An arginine on one of the target's helices sat in the thick of this site, touched by both chains of an antibody Fv. The target was a DUF3567 domain-containing protein from Pseudomonadota. All the structures and binding outcomes here came from a prediction model, and none was measured.

The target sequence: MNIVYNSQHYAIVAYPVQQGFELVDKAASRSLFVQGSVARDLRRAIDGIPDSERDEESIDALLDEYCAGAARPIVVH

The starting Fv: VH: QVQLVQSGAEVKKPGASVKVSCKAFGYTFTRYFIHWVRQAPGQGLEWVGWILPKTGDTRYAQKFQGRVTMTRDTSISTAYMELSRLRSDDTAVYYCARSEKYFQLYLDSWGQGTMVTVSS VL: DIQMTQSPSSVSASVGDRVTIACQASQYIDDYLNWYQQRPGKAPQLLIYKASTLQSGVPSRFSGSGSGTDFTLTINSLQPEDFATYYCQQEWISSLTFGGGTKLEIK

Predicted structure:
Amino acid sequence: MNIVYNSQHYAIVAYPVQQGFELVDKAASRSLFVQGSVARDLRRAIDGIPDSERDEESIDALLDEYCAGAARPIVVH
Amino acid sequence: QVQLVQSGAEVKKPGASVKVSCKAFGYTFTRYFIHWVRQAPGQGLEWVGWILPKTGDTRYAQKFQGRVTMTRDTSISTAYMELSRLRSDDTAVYYCARSEKYFQLYLDSWGQGTMVTVSS
Amino acid sequence: DIQMTQSPSSVSASVGDRVTIACQASQYIDDYLNWYQQRPGKAPQLLIYKASTLQSGVPSRFSGSGSGTDFTLTINSLQPEDFATYYCQQEWISSLTFGGGTKLEIK
């Protein structure tokens, strides 16, 4: 499992073969899978956070926007 | 001026362990990833993993899972890489290097390297 | 696991020449590709990040281009200090992958 970000509230898991990321909302027990242009836009949005301000709080705030109302229940396989 | 200073060369026998240190200067140690990258003689660069000193979180390349442990001591701004059950093909120069955390993983400062030789 | 293929593996050139080094990713990585220079017996040094942005202190004769899967490093008007090995590296995901390197030798 390629966990590329892990905070108290969120995780991001990379899926290189699918060229996507799974955004895990830990508090809501939900996740959202993003691919293609959405995955690219997420990566660029994180990069757009100034270095001095890029921390768990600012990344989590960005992930709040992606996961609002769109995340699906986590499926354990 | 950012600087990473590594411990000296090591000679080990197969089956032993080695622990390499990397002391950071000139920046806030806890806010940046420390990566370990190795280079066998005459070969290319191979990523071993990273540690985030603030949390102690690590990620290892799959090849090294189960044999590598990365730690740090934030009180002395020092990161460590320990590699166990050494084999002759672990002979390499081991570099520490710094990046921004999470998503800007270009290695903007490098240590001088530590030669680890594994021979019987 | 994103594979990075560099070509050529070595190149001979003269001072003043223009040299182009290629790097190809096994899958889409946007512009998340970095270039390093390693002089003999020294640690690597960052040259270019995000495909085309020069690191501070890097001479303007170095340039990078590309996005997606195909990238190039160009060195205009080679200088004696440019004879080194060059590596590309992807950062699309948090596990780093380096190319095999391109050794630039004096002719």
């Amino acid at each position: 499992m390629n966990i590329v970000y892990n905070s108290q509230h969120y995780a991001i898991v990379a899926y290189p073969v699918q060229q996507g990321f799974e955004l895990v909302d830990k508090a809501a027990s939900r996740s959202l899978f993003v691919q293609g242009s959405v995955a690219r836009d997420l990566r660029r949005a994180i990069d757009g956070i100034p270095d001095s301000e890029r921390d768990e709080e600012s990344i989590d705030a960005l992930l709040d926007e992606y996961c609002a109302g769109a995340a699906r229940p986590i499926v354990v396989h | 001026q950012v600087q990473l200073v590594q411990s000296g060369a090591e000679v080990k026998k197969p089956g032993a362990s080695v622990k390499v240190s990397c002391k950071a200067f000139g920046y806030t140690f806890t806010r940046y990833f420390i990566h370990w990258v190795r280079q066998a003689p005459g070969q290319g660069l191979e990523w071993v993993g990273w540690i985030l000193p603030k949390t102690g979180d690590t990620r290892y390349a799959q090849k090294f899972q189960g044999r590598v442990t990365m730690t740090r001591d934030t009180s002395i701004s020092t990161a460590y890489m320990e590699l166990s059950r050494l084999r002759s093909d672990d002979t390499a120069v081991y570099y520490c290097a710094r990046s921004e955390k999470y998503f800007q993983l270009y290695l903007d400062s490098w240590g001088q390297g530590t030669m680890v030789t594994v021979s019987s | 696991d994103i594979q990075m293929t560099q070509s050529p593996s070595s190149v001979s050139a003269s001072v003043g020449d223009r040299v182009t080094i290629a790097c190809q990713a096994s899958q889409y990585i946007d512009d998340y590709l970095n270039w390093y220079q390693q002089r003999p017996g020294k640690a690597p040094q960052l040259l270019i990040y995000k495909a085309s942005t020069l690191q501070s202190g890097v001479p303007s004769r170095f340039s990078g281009s590309g996005s997606g899967t195909d990238f190039t490093l160009t060195i205009n008007s080679l200088q004696p200090e440019d004879f080194a090995t060059y590596y590309c590296q992807q950062e699309w995901i948090s596990s780093l992958t380096f190319g095999g390197g391109t050794k630039l030798e004096i002719k």

I'll mark binder residues HC for the heavy chain and LC for the light, numbered sequentially along each. Our arginine, target R43, met HC F103 and LC Y32, E91 and W92. Around it the target offered basic R40, R44 and R54, acidic D47, D51 and E56, and a hydrophobic surface including V4, Y5, I12, I46 and I59. Each step was compared with the best design so far, the baseline.

## Step 1: LC W92D

We begin in CDR-L3, where LC W92D was predicted to be harmful. The tryptophan had rested against target R40 and R43, with a backbone hydrogen bond to R43. You might expect aspartate to suit two arginines, but the variant could not be placed reliably, suggesting that the broad ring mattered more than charge. The baseline stayed.

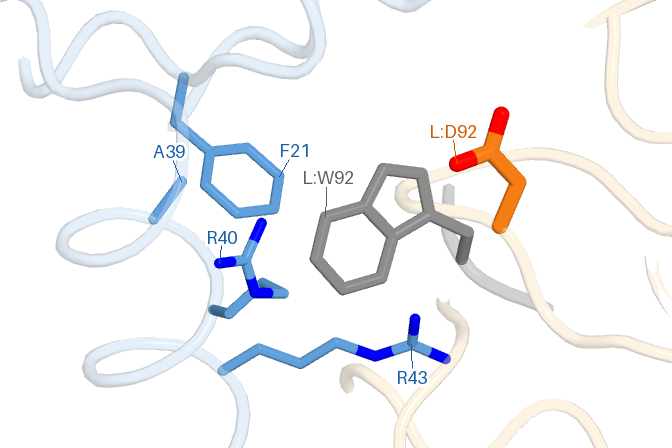
LC W92D is shown with the old side chain gray, the new one orange, and target F21, A39, R40 and R43 blue. Throughout, dashed lines are the polar contacts of just the one model drawn; the text counts only contacts that most of the models share.

## Step 2: LC Y32K

With LC Y32K, the modelled interaction got weaker. This CDR-L1 tyrosine had lain against target R43 and D47 and hydrogen-bonded to D47. The lysine variant had no trustworthy pose, perhaps because a positive charge was a poor neighbour for R43. Tyrosine remained.

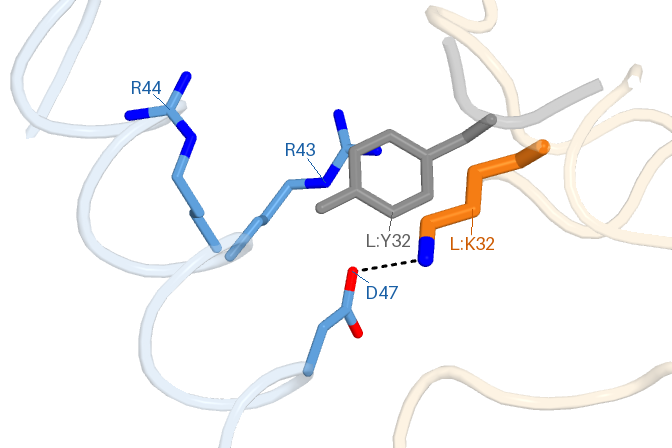
LC Y32K appears with target R43, R44 and D47.

## Step 3: HC T55S/E100P

HC T55S/E100P was superior by the score and became the baseline. Position 55, in CDR-H2, made no consistent target contact before or after. In CDR-H3, the glutamate had held a negative charge close to target D51, and proline kept that contact without the charge. Relief of repulsion is a plausible explanation, although neither change was tested alone.

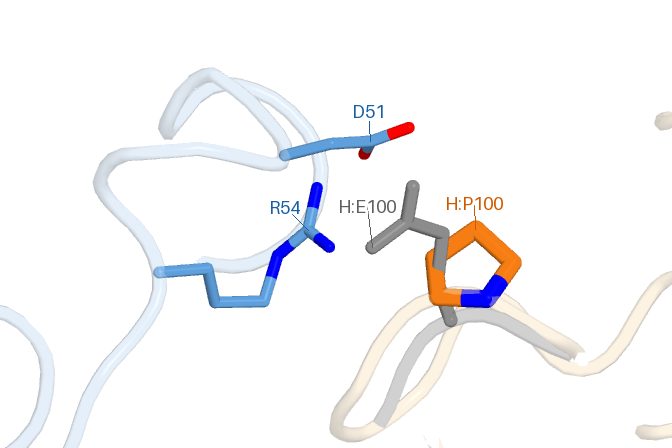
HC E100P is drawn beside target D51 and R54.

## Step 4: HC P100L/LC Y32R

The pair HC P100L/LC Y32R was inferior by the score and was dropped. Leucine still touched target D51. Arginine formed a salt bridge with target D47 but also brought its charge close to R43. Among other shifts, LC K50 lost its bridge to D47, while LC D30 gained one to R43. Crowded positive charges may have been the trouble, though leucine could have contributed.

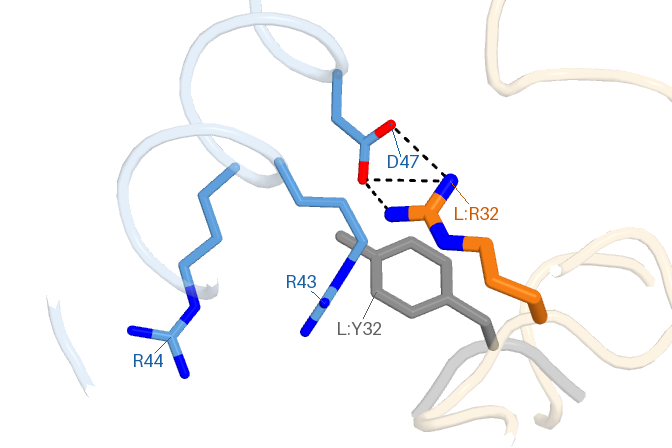
LC Y32R is shown among target R43, R44 and D47.

## Step 5: HC R59L/Y102M

HC R59L/Y102M made the modelled interaction much weaker. HC R59, in CDR-H2, had hydrogen-bonded to target N2, while HC Y102, in CDR-H3, had nestled against Y5 and I59. With both the polar group and the ring gone, no dependable pose emerged, and we can't divide the blame. Neither change was kept.

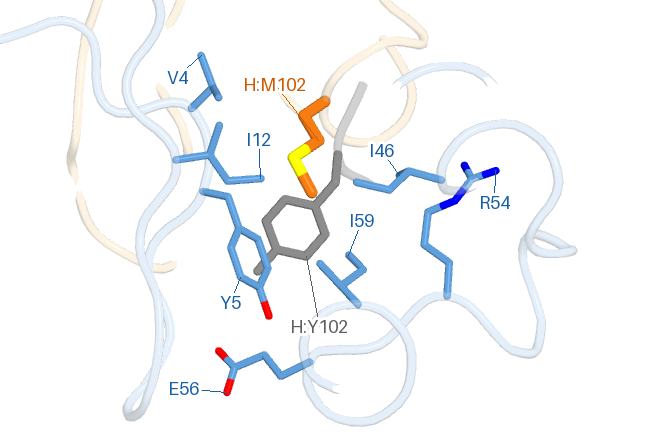
HC Y102M appears with target residues including Y5, E56 and I59.

## Step 6: LC W92D

LC W92D returned, now on the step 3 baseline, and was predicted to be harmful. This time there was a pose to inspect: aspartate only grazed target P16 and R43, the backbone hydrogen bond to R43 was gone, and LC S94 lost contact with V4. A short acid apparently could not stand in for the ring, so tryptophan stayed.

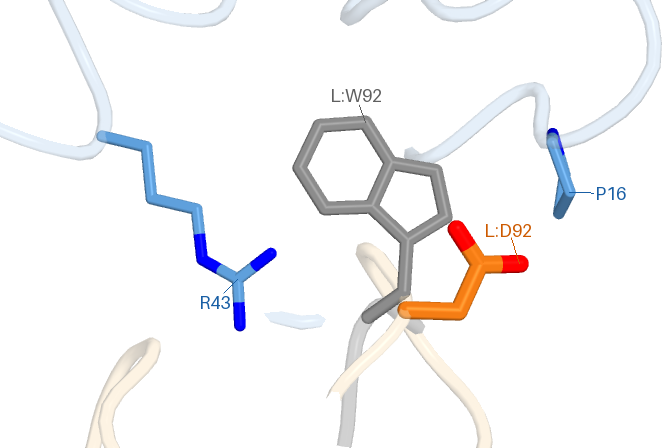
LC W92D is drawn with target P16 and R43.

## Step 7: LC Y32D/S94F

By the score, LC Y32D/S94F was far inferior, and it was discarded. One change removed the tyrosine from target R43 and D47 and put an acid near D47. The other placed a bulky ring where a small CDR-L3 serine had touched target V4. Repulsion or crowding could explain this, but the model found no reliable arrangement to examine.

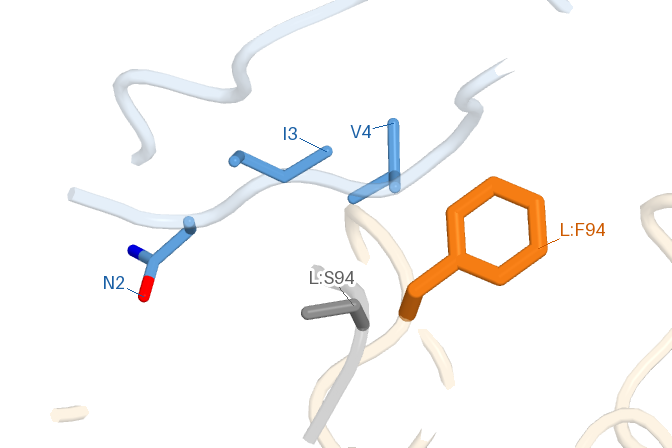
LC S94F, laid onto the earlier design's pose, is shown with target N2, I3 and V4.

## Step 8: HC K101Y/LC D30E

Under HC K101Y/LC D30E, the modelled interaction weakened, and the baseline held. Tyrosine preserved only part of the lysine's hydrogen bonding to target R54. Glutamate kept the salt bridge to R44 and also reached R40, while LC S94 slipped off V4. Those modest shifts don't clearly explain the result.

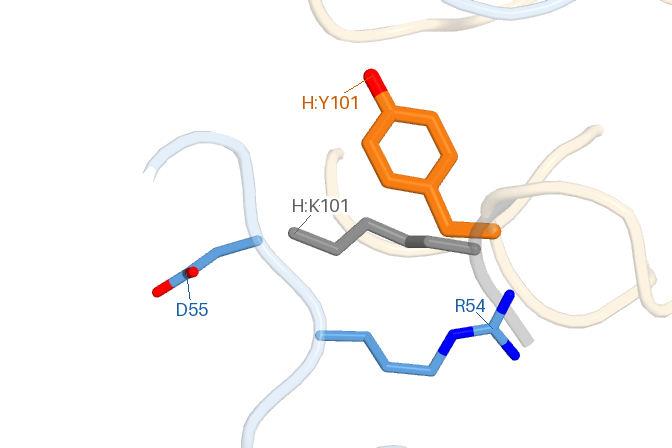
HC K101Y appears beside target R54 and D55.

## Step 9: HC K101W/F103E

HC K101W/F103E was predicted to be very harmful and was not retained. The lysine had hydrogen-bonded with target R54, and the phenylalanine had sat among V4, I12, F21, R43 and I46. The variant had no credible pose. Burying a carboxylate in such greasy surroundings was probably costly, though the tryptophan may have added to the damage.

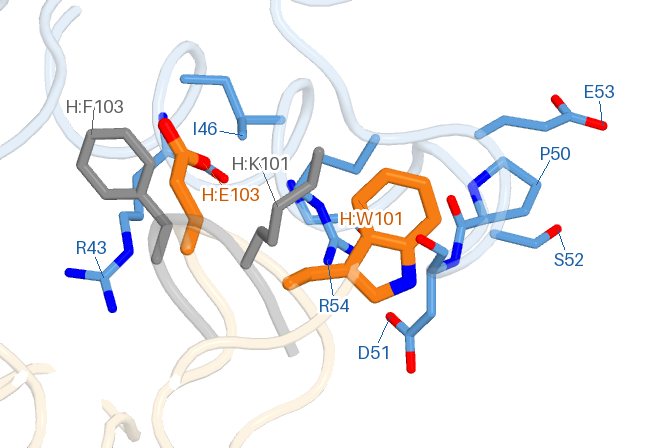
HC K101W/F103E, laid onto the earlier design's pose, is drawn with target residues including R43, I46, D47 and R54.

## Step 10: LC D31W

LC D31W was predicted to be harmless, scoring about level with the baseline. This CDR-L1 position traded its salt bridge to target R44 for packing against the same residue. HC Y102 and Q104 gained hydrogen bonds to target E56 and D47, while HC K101 and F103 lost some contacts. Gains and losses may have cancelled, and aspartate was carried forward.

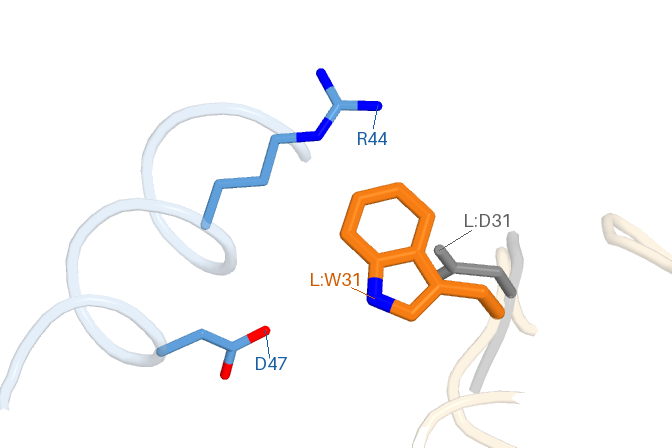
LC D31W is shown with target R44 and D47.

## Step 11: HC Q104Y/LC S94Y

With HC Q104Y/LC S94Y, the modelled interaction became far weaker. The CDR-H3 glutamine had fitted against target D47 and R54, hydrogen-bonding to the D47 backbone, and the serine had touched V4. Either site may have lacked room for tyrosine, but the variant's placement was too uncertain to tell. Both changes were dropped.

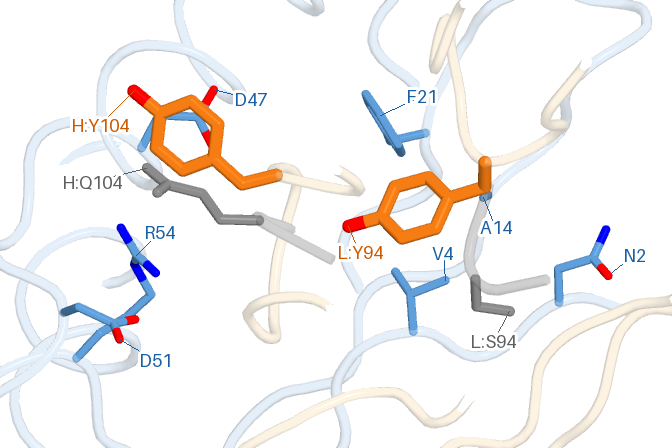
HC Q104Y/LC S94Y appears with target residues including N2, V4, D47 and R54.

## Step 12: HC R31W/R59Q

HC R31W/R59Q left the modelled interaction about as strong as before, so the baseline stood. In CDR-H1, tryptophan touched target S52 as arginine had. Glutamine at 59 gave up the hydrogen bond to target N2 and merely brushed N2 and I3. That bond therefore seemed dispensable, at least in this pairing.

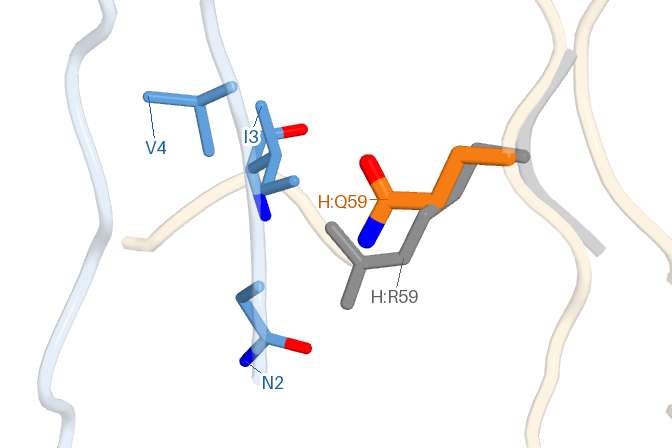
HC R59Q is drawn near target N2, I3 and V4.

## Step 13: HC L52N

HC L52N was predicted to be very helpful and became the baseline. This CDR-H2 leucine had made no lasting target contact, whereas asparagine hydrogen-bonded to target E56. HC Y102 also gained a hydrogen bond to E56, HC R59 bonded to the I3 backbone, and HC Y32 reached S52, although a few contacts elsewhere were lost.

Because this change came alone, it gets the credit. The likely reason is that an amide of about leucine's size gave the target's carboxylate a partner where hydrocarbon could not.

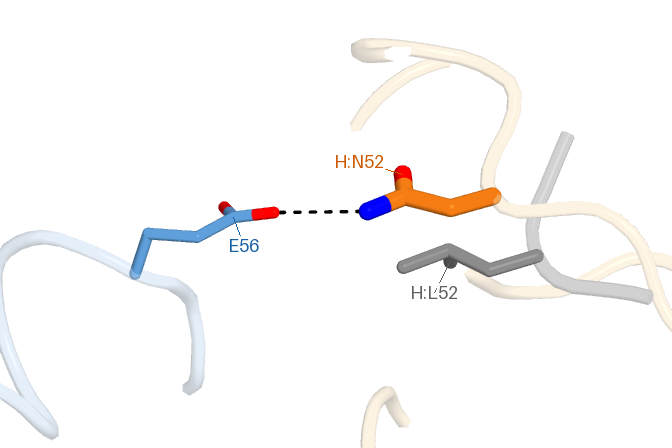
HC L52N is shown with target E56.

## Step 14: HC F103D/LC D30Y

HC F103D/LC D30Y came out far inferior by the score and was set aside. The phenylalanine had contacted target V4, Y5, R43, I46, R54 and I59, and LC D30 had formed a salt bridge with R44. The variant could not be positioned with confidence. As in step 9, an acid probably suited the hydrophobic patch badly, but removing the bridge may also have mattered.

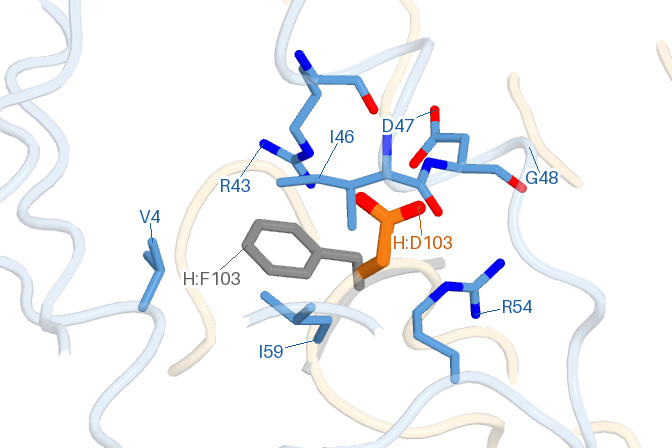
HC F103D, laid onto the earlier design's pose, appears with target residues including V4, R43, I46, R54 and I59.

## Step 15: HC K101W

On its own, HC K101W weakened the modelled interaction. Lysine had touched target D55, and tryptophan spread across R54, D55 and I59, with HC F103 and Q104 gaining contacts too. But HC N52 lost its hydrogen bond to E56, HC Y32 left S52, and HC P100 left D51. The larger ring seemed to buy its contacts at its neighbours' expense, so lysine stayed.

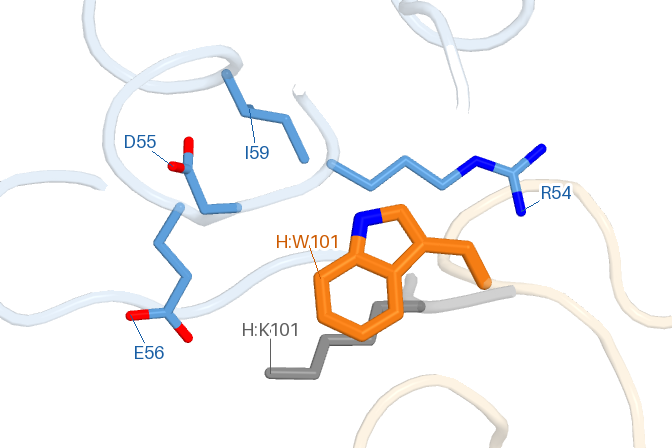
HC K101W is drawn with target R54, D55, E56 and I59.

## What the predictions favored

The best design overall came from step 13. It carried HC L52N/T55S/E100P and was far superior to the start by the score, with a moderately confident predicted interface.

Its sequence: VH: QVQLVQSGAEVKKPGASVKVSCKAFGYTFTRYFIHWVRQAPGQGLEWVGWINPKSGDTRYAQKFQGRVTMTRDTSISTAYMELSRLRSDDTAVYYCARSPKYFQLYLDSWGQGTMVTVSS VL: DIQMTQSPSSVSASVGDRVTIACQASQYIDDYLNWYQQRPGKAPQLLIYKASTLQSGVPSRFSGSGSGTDFTLTINSLQPEDFATYYCQQEWISSLTFGGGTKLEIK

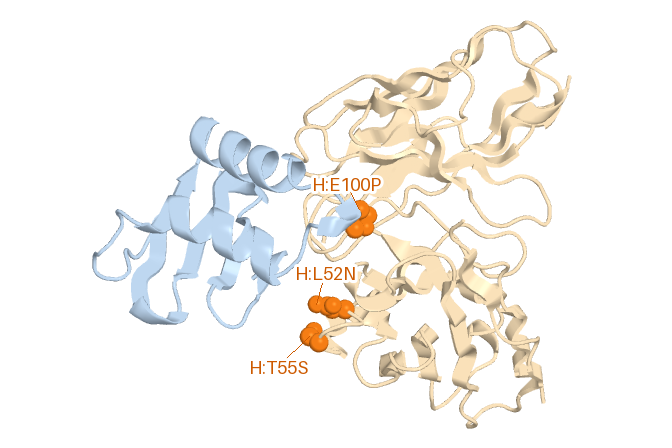
The whole final complex is shown with the target pale blue, the binder pale orange, and side chains that differ from the start as orange spheres.

So what did this target want? In CDR-H3, the predictions favored designs with aromatic HC Y102 and F103 over the hydrophobic patch and polar HC Q104 beside target D47 and R54. Around target R43, they favored the rings of LC Y32 and W92, with LC E91 supplying a salt bridge. Acidic LC D30 and D31 faced target R44, though position 31 also tolerated tryptophan.

At the target's acidic residues, the clearest preference was for a small hydrogen-bond donor at HC 52, facing E56. An uncharged residue at HC 100, beside D51, probably helped too. The predictions argued against replacing the central aromatics with charged side chains and against a large ring at HC 101. They also discouraged added bulk at HC 104 and LC 94, although that evidence came only from paired changes.